# Substitutions in an antibody Fv against a Rhizobium TUDOR domain

The binder covers a patch of strands and loops rich in lysine and arginine, with a few aliphatic and acidic side chains among them. This surface belongs to the hypervirulence associated protein TUDOR domain-containing protein from Rhizobium. All structures and effects on binding described here come from a computational model, and none has been measured.

Target: MPKQLNKGDEVDWTTSQGKTEGKVVKKQSSPTKIKGHEVKASAAKPQYIVESDKSGRRAAHRPAELNKR

Starting Fv: VH: EVQLQQSGVELVRAGSSVKMSCKASGYTFTSYAMNWVKQRPGQGLEWIGYNLPKFGIITYNEKFKGKTTLTVDKSSNTAYMQLRSLTSEDSAVYFCARSYGESSSKVLGYWGQGTTLTVSS VL: DIQMTQIPSSLSASLGDRVSISCRASQDIEIFVNWYQQKPDGTIKLLIYFNDDLQSGVPSRFSGSGSGTDYSLTISNLEQEDIATYFCQQDDELPLTFGGGTKLEIK

Computed backbone of the complex, before any changes:
Amino acid sequence: MPKQLNKGDEVDWTTSQGKTEGKVVKKQSSPTKIKGHEVKASAAKPQYIVESDKSGRRAAHRPAELNKR
Amino acid sequence: EVQLQQSGVELVRAGSSVKMSCKASGYTFTSYAMNWVKQRPGQGLEWIGYNLPKFGIITYNEKFKGKTTLTVDKSSNTAYMQLRSLTSEDSAVYFCARSYGESSSKVLGYWGQGTTLTVSS
Amino acid sequence: DIQMTQIPSSLSASLGDRVSISCRASQDIEIFVNWYQQKPDGTIKLLIYFNDDLQSGVPSRFSGSGSGTDYSLTISNLEQEDIATYFCQQDDELPLTFGGGTKLEIK
Repeated sequence: MPKQLNKGDEVDWTTSQGKTEGKVVKKQSSPTKIKGHEVKASAAKPQYIVESDKSGRRAAHRPAELNKR
Repeated sequence: EVQLQQSGVELVRAGSSVKMSCKASGYTFTSYAMNWVKQRPGQGLEWIGYNLPKFGIITYNEKFKGKTTLTVDKSSNTAYMQLRSLTSEDSAVYFCARSYGESSSKVLGYWGQGTTLTVSS
Repeated sequence: DIQMTQIPSSLSASLGDRVSISCRASQDIEIFVNWYQQKPDGTIKLLIYFNDDLQSGVPSRFSGSGSGTDYSLTISNLEQEDIATYFCQQDDELPLTFGGGTKLEIK
């Protein structure tokens, strides 16, 4: 079963600066573009926009790339 | 229910300072950024900055550095904005606005009713 | 700073109409646009965040769309209570910046 996340979930993920902690801020269920990257999301294969707790930086991630805390 | 109650109308002389308040209730005060926004008569909105107590972060729009000081009193769940060296350009309605989400959220989720400041010469 | 150009500055429409308000950013803000409503008494509330997510309690006749630099707020089936000024705001980078506003009147 694909991992399901909700807005407000506390998560961490890996960046070039190491592990980052933050929250899911949006479930993206349609195609979009984030920081020049095509985000191929659908209702069946959503991606999640996450936001760093301290810096406020954002990224789009597949569910498997996020660890729910 | 999230509520932000701002202090009342201020009529002050040019050159003085004013400190206005925003009393918060209905949520964990320290976990959310408190933003401040200026609206001059007949004009749009300008973001002043925010205070995020959990991380000790205070961030200003560069235009307002030197003009404003943002503080909080955690014991009374109250945010403050002080404006110094007042001129007629500071006459405006000032809103406090709590971030929608915790931490570094930048969506302005909940708004106070506004405090009207009139600066007289 | 990111400039937000909002069009029109004012508009007049009838009850039951569908209207759209345009907001253009000076650079790609991805989907990081929020929409606010300011009632005639001066009170402000969040309507839509992150382009198309509705704030709790906001009627579904409000919707947001767009990508890149071009975004819009659509209000379908206009009601008397929708008389207000509407603002877009980008939160892609600091400082947060707002559009100039759109004053909506019901004729």

Numbering is sequential along each chain and follows no antibody scheme. Fv residues are labelled VH or VL; all others belong to the target.

At the start, VH lies against target Lys23 and the stretch from Glu51 to Gly56. VL covers Val25, Ile34 and Ile49 and sets acidic side chains against Lys7, Lys26, Lys35 and Arg58. Each round modifies the running best, initially the starting Fv, and is compared with it.

Round 1. VH Phe55Leu, VL Tyr49Ala and VL Asp91Gly together give far lower predicted affinity. VH Phe55 had rested against target Asp53 and Lys54, VL Tyr49 had hydrogen-bonded to Lys7, and VL Asp91 had formed a salt bridge with Arg58. The model cannot place the variant reliably, and the loss cannot be assigned to any one substitution.

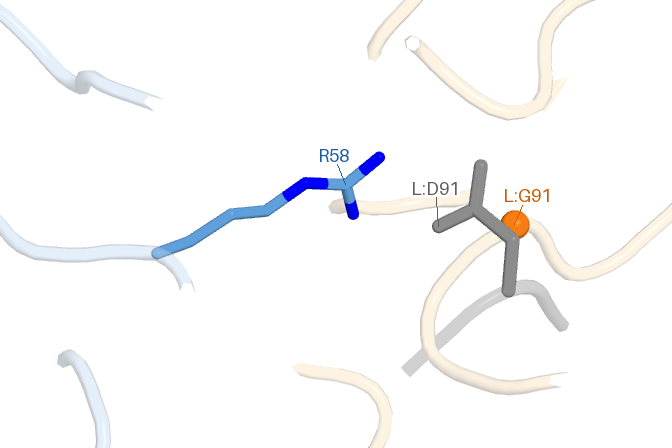
VL Asp91Gly beside target Arg58, with the old side chain in gray, the new in orange and target residues in blue. Throughout, dashed lines are the polar contacts of just the one model drawn; only those that persist from model to model count as bonds in the text.

Round 2. With VL Phe50Ser and VL Asp91Leu, the design ranks far lower. VL Phe50 in CDR-L2 had lain across target Val25, Lys26 and Arg58. Serine offers little nonpolar surface and leucine has no charge, so Arg58 plausibly loses two partners at once, although no dependable pose is available to check this.

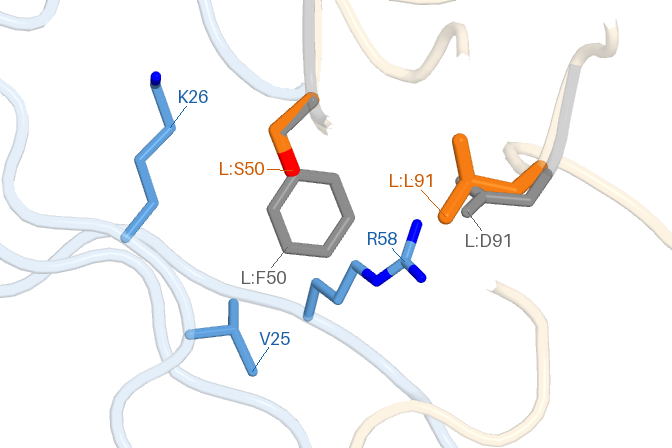
VL Phe50Ser and Asp91Leu laid onto the earlier pose, with target Val25, Lys26 and Arg58.

Round 3. VL Tyr49Phe leaves predicted affinity essentially unchanged. Without its hydroxyl, this framework residue loses its hydrogen bond to target Lys7, while VH Lys106 gains a salt bridge with Glu51. The hydrogen bond appears dispensable or easily offset, and the running best keeps tyrosine.

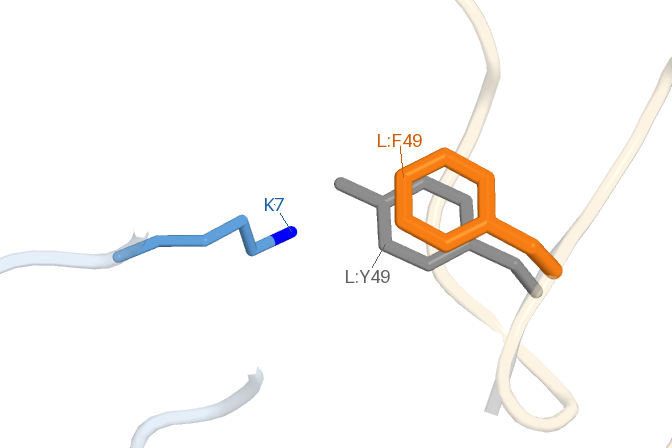
VL Tyr49Phe with target Lys7.

Round 4. Predicted affinity increases with VH Ser105Gly and VL Glu30Asn. The CDR-L1 asparagine keeps the contacts with target Ile34 and Lys35, including a hydrogen bond to the Lys35 backbone, but gives up the salt bridge. In CDR-H3, the glycine makes no lasting contact, and VH Ser104 switches its hydrogen bonding from Asp53 to Glu51. Glycine may let the loop settle differently, but the two effects cannot be separated. Both substitutions are carried forward.

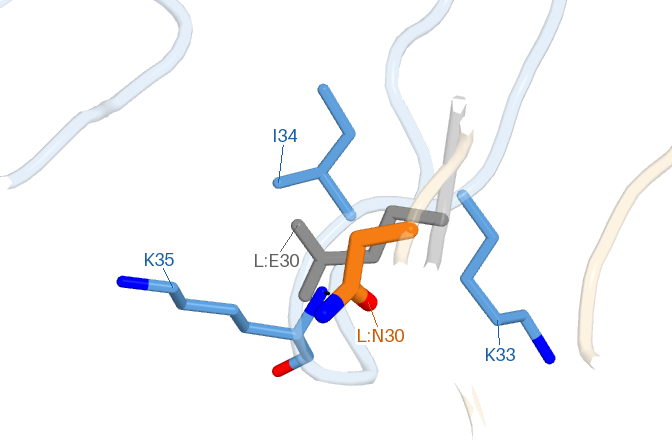
VL Glu30Asn with target Lys33, Ile34 and Lys35.

Round 5. VL Phe50Met ranks about level with the running best. Methionine still covers target Val25 and Lys26 and trades contact with Arg58 for Ile49, while VL Asp91 loses its backbone hydrogen bond to Arg58. A large nonpolar side chain seems sufficient here, with or without a ring. Phenylalanine stays.

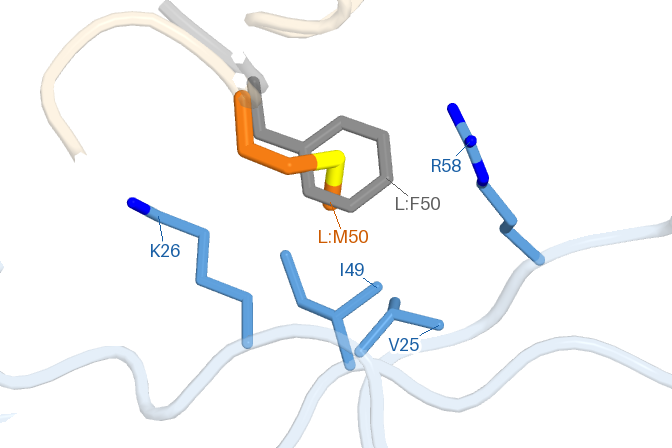
VL Phe50Met with target Val25, Lys26, Ile49 and Arg58.

Round 6. VL Asp91Tyr sharply decreases predicted affinity, and the binding geometry becomes uncertain. The CDR-L3 aspartate had held target Arg58 through both a salt bridge and a backbone hydrogen bond. Tyrosine removes the complementary charge and probably adds more bulk than the site can accept.

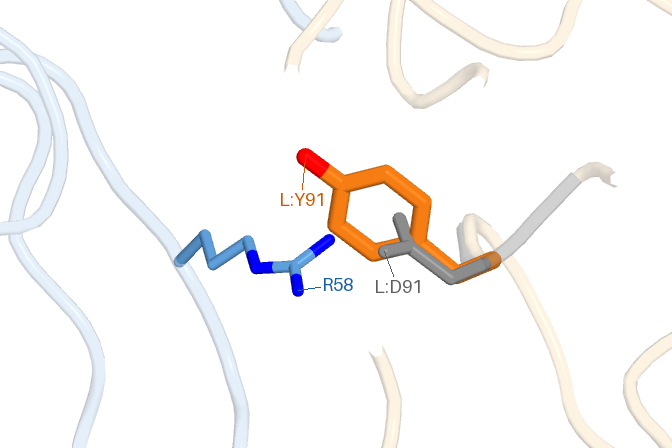
VL Asp91Tyr laid onto the earlier pose, with target Arg58.

Round 7. Predicted affinity is lower for VH Ser104Asp. Serine had hydrogen-bonded to target Glu51, whereas aspartate only grazes Val25. VH Phe55 also loses contact with Asp53 and Lys54, and VH Glu102 its packing against Lys23. Repulsion from Glu51 is a likely cause: even a basic target has locally acidic spots.

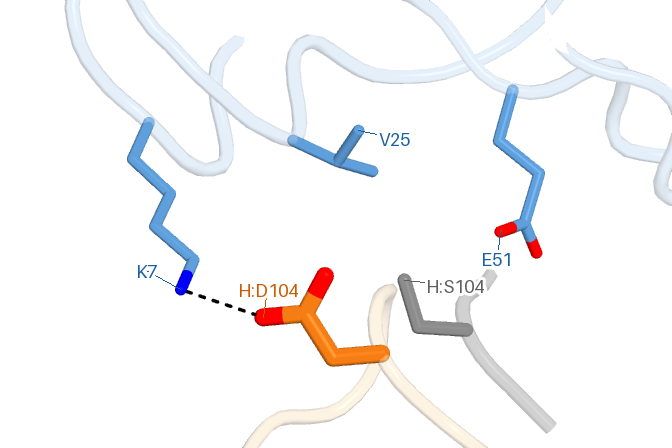
VH Ser104Asp with target Lys7, Val25 and Glu51.

Round 8. VL Ile31Pro ranks higher. In the running best, isoleucine had contacted only target Lys26; proline also reaches Ile34 and Ile49. Next door, VL Asn30 exchanges its hydrogen bond to the Lys35 backbone for bonds to Thr32 and the Lys33 backbone, and VH Ile57 meets Lys54. Proline may hold CDR-L1 in a shape that suits the two target isoleucines. It joins the running best.

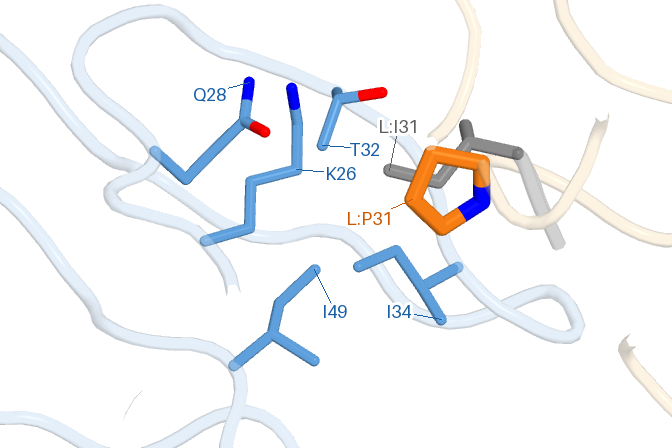
VL Ile31Pro with target Lys26, Gln28, Thr32, Ile34 and Ile49.

Round 9. Combining VH Glu102Lys with VH Ser104Pro lowers predicted affinity. The glutamate had leaned on target Lys23, close to the like charge of Glu10; lysine makes a backbone hydrogen bond to Lys23. Where serine had only brushed Glu51, proline lies against Lys54, Ser55 and Gly56. However, VH Ile57 leaves Lys54 and VH Ser103 loses its packing against Asp53, which may outweigh these gains.

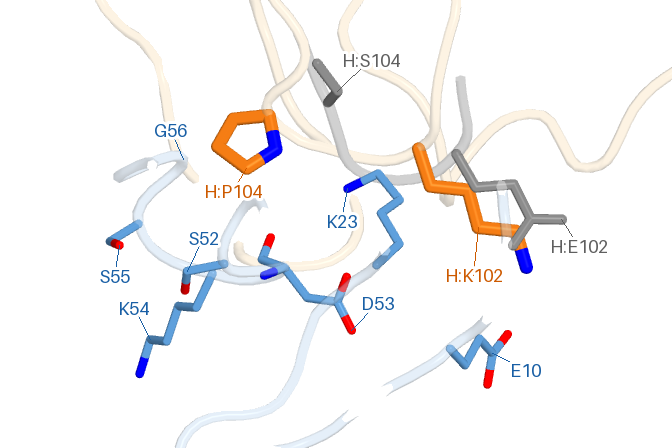
VH Ser104Pro and Glu102Lys with target Glu10, Lys23 and Ser52 to Gly56.

Round 10. On its own, VL Asp91Leu ranks lower. The backbone hydrogen bond to target Arg58 survives, but the salt bridge goes, along with VH contacts to Asp53, Lys54 and Gly56. Together with the glycine and tyrosine variants, this suggests that the negative charge matters. The milder fall than in round 2 may reflect retaining VL Phe50, though the background also differs.

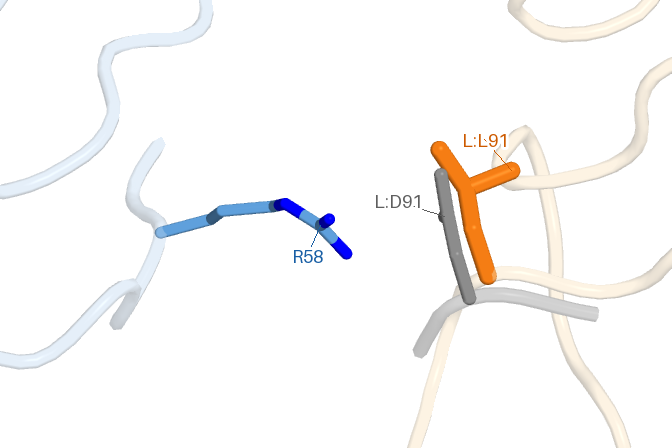
VL Asp91Leu with target Arg58.

Round 11. VH Glu102Lys alone makes no appreciable difference to predicted affinity and is not kept. The like-charge pairing with target Glu10 disappears, but lysine only skims Lys23 and Glu51, and VH Ile57 loses Lys54. Between an acidic and a basic target residue, neither charge seems to have a clear advantage.

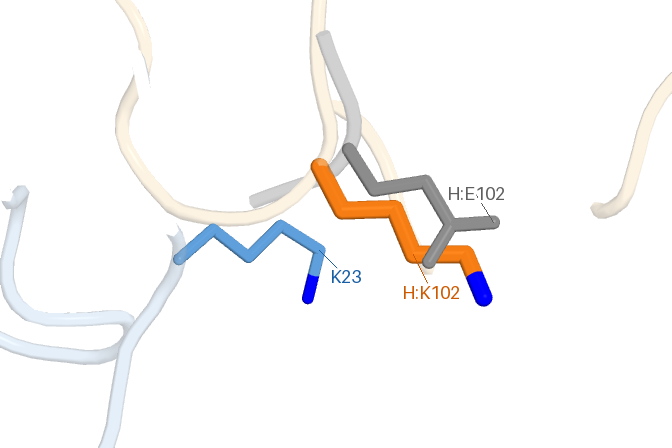
VH Glu102Lys with target Lys23.

Round 12. The combination of VH Leu52Tyr, Glu102Lys and Ser104Pro ranks much lower. VH Lys102 forms a salt bridge with target Glu10 and VH Pro104 contacts Lys54 and Ser55, but the CDR-H2 tyrosine, like leucine before it, hardly engages the target. VH Phe55 and Ser103 lose packing against Asp53, and VL Pro31 loses Lys26. Tyrosine is the only addition to round 9, so it appears to deepen the loss, for reasons its slight contacts leave unclear.

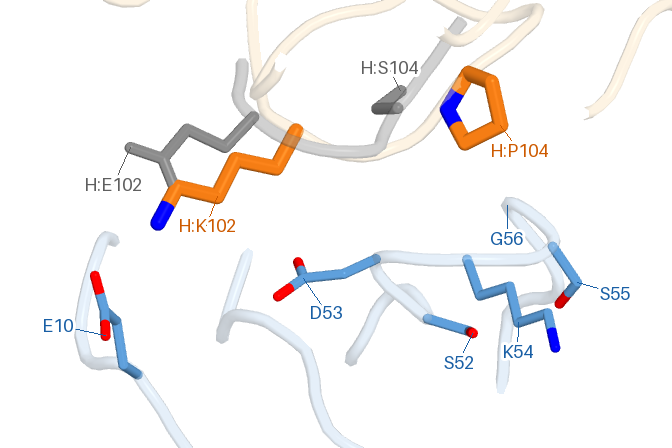
VH Ser104Pro and Glu102Lys with target Glu10 and Ser52 to Gly56, the old binder laid onto the new pose.

Round 13. For VH Phe55Ile, predicted affinity is far lower, and the model finds no convincing placement. The flat CDR-H2 ring had covered target Asp53 and Lys54, a fit that a smaller, branched side chain probably cannot reproduce. The leucine variant in round 1 is consistent with this.

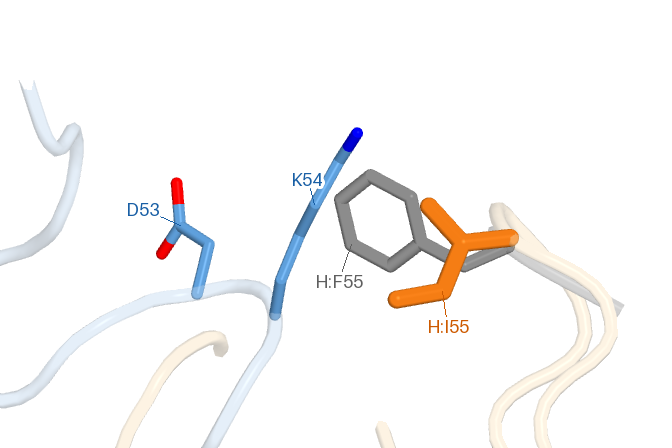
VH Phe55Ile with target Asp53 and Lys54.

Round 14. VH Glu102Lys, VH Ser104Pro and VL Glu93Asp bring a large decrease in predicted affinity. The proline again lies along target Lys54 to Gly56, the lysine makes only glancing contacts, and VL Phe50 loses its packing against Lys26. Neither glutamate nor aspartate at VL 93 steadily contacts the target, so the contacts do not readily explain the steeper fall than in round 9.

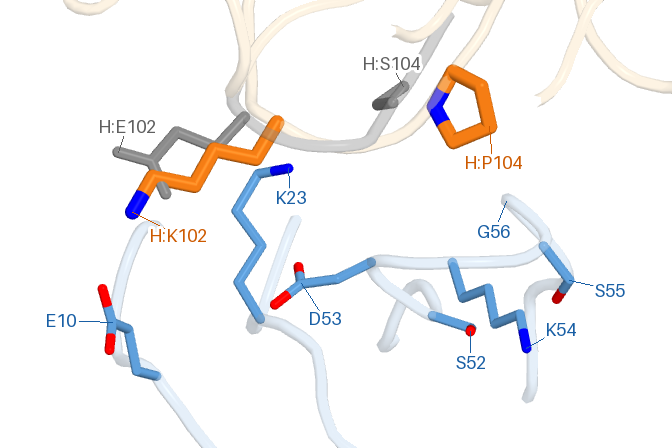
VH Ser104Pro and Glu102Lys with target Glu10, Lys23 and Ser52 to Gly56, the old binder laid onto the new pose.

Round 15. With VH Ser104Pro, Lys106Gly and Val107Ile, predicted affinity is higher. Proline takes up the same place against target Lys54, Ser55 and Gly56. Glycine sacrifices a hydrogen bond to the Gly56 backbone but removes a positive charge beside Arg58, which the isoleucine, like valine, scarcely reaches. VL Phe32 gains Ile34 and Lys35, while VL Pro31 loses Lys26. Less repulsion and a more flexible loop may let the proline pay off, but no substitution is isolated. All three are kept.

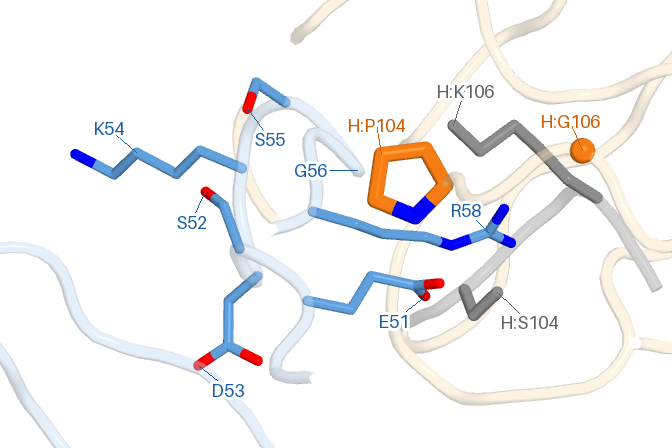
VH Ser104Pro and Lys106Gly with target Glu51 to Gly56 and Arg58.

Round 16. VH Leu52Phe with VH Glu102Lys increases predicted affinity. Phenylalanine rests against target Lys54, which leucine had only grazed. Lysine gives up the salt bridge that glutamate makes with Lys23 in this background. VH Ser103 regains Asp53 as VH Phe55 loses it. The neutral result of round 11 hints that the ring is responsible, although the background has changed. Tyrosine in round 12 differed in both its hydroxyl and the neighbouring CDR-H3. Both substitutions are kept.

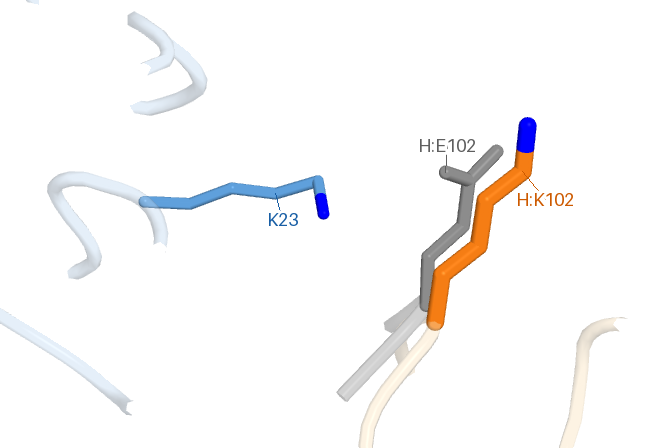
VH Glu102Lys with target Lys23.

This design is the overall best. It ranks far higher than the start and has a confidently predicted interface. It carries VH Leu52Phe, Glu102Lys, Ser104Pro, Ser105Gly, Lys106Gly and Val107Ile, with VL Glu30Asn and Ile31Pro.

Final Fv: VH: EVQLQQSGVELVRAGSSVKMSCKASGYTFTSYAMNWVKQRPGQGLEWIGYNFPKFGIITYNEKFKGKTTLTVDKSSNTAYMQLRSLTSEDSAVYFCARSYGKSPGGILGYWGQGTTLTVSS VL: DIQMTQIPSSLSASLGDRVSISCRASQDINPFVNWYQQKPDGTIKLLIYFNDDLQSGVPSRFSGSGSGTDYSLTISNLEQEDIATYFCQQDDELPLTFGGGTKLEIK

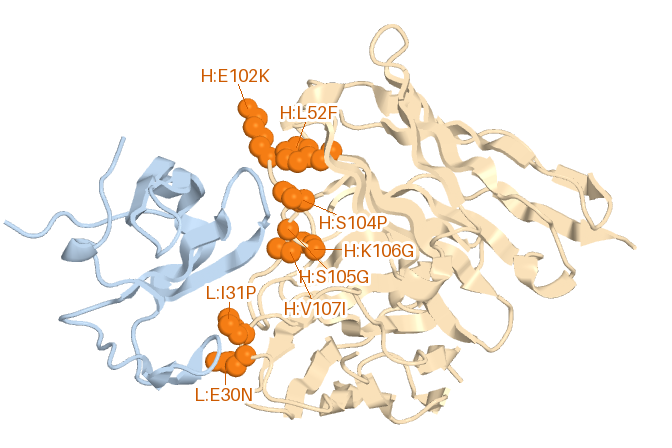
The whole final complex, with the target in pale blue, the binder in pale orange and side chains that differ from the start as orange spheres.

The predictions favor a binder that meets this target's basic side chains with both charge and nonpolar cover. On VL, the clearest need is Asp91 opposite Arg58. VL Asp52 and Asp53 pair with Lys26, and VL Asp92 with Lys35, though these positions were never varied. Target Val25, Ile34 and Ile49 suit nonpolar partners: phenylalanine or methionine at VL 50, proline at VL 31 and the unchanged VL Phe32. Asparagine at VL 30 supplies hydrogen bonds at the edge of this patch.

On VH, the favored arrangement surrounds target Lys54 with Phe52, Phe55, Ile57 and Pro104, while VH Ser103 hydrogen-bonds to Glu51. The proline ranks well only alongside VH Gly106 and Ile107. The charge at VH 102 and the hydroxyl at VL 49 seem to matter little. The predictions argue against an uncharged residue at VL 91, a branched aliphatic residue at VH 55, an acid at VH 104 near target Glu51 and, less certainly, tyrosine at VH 52.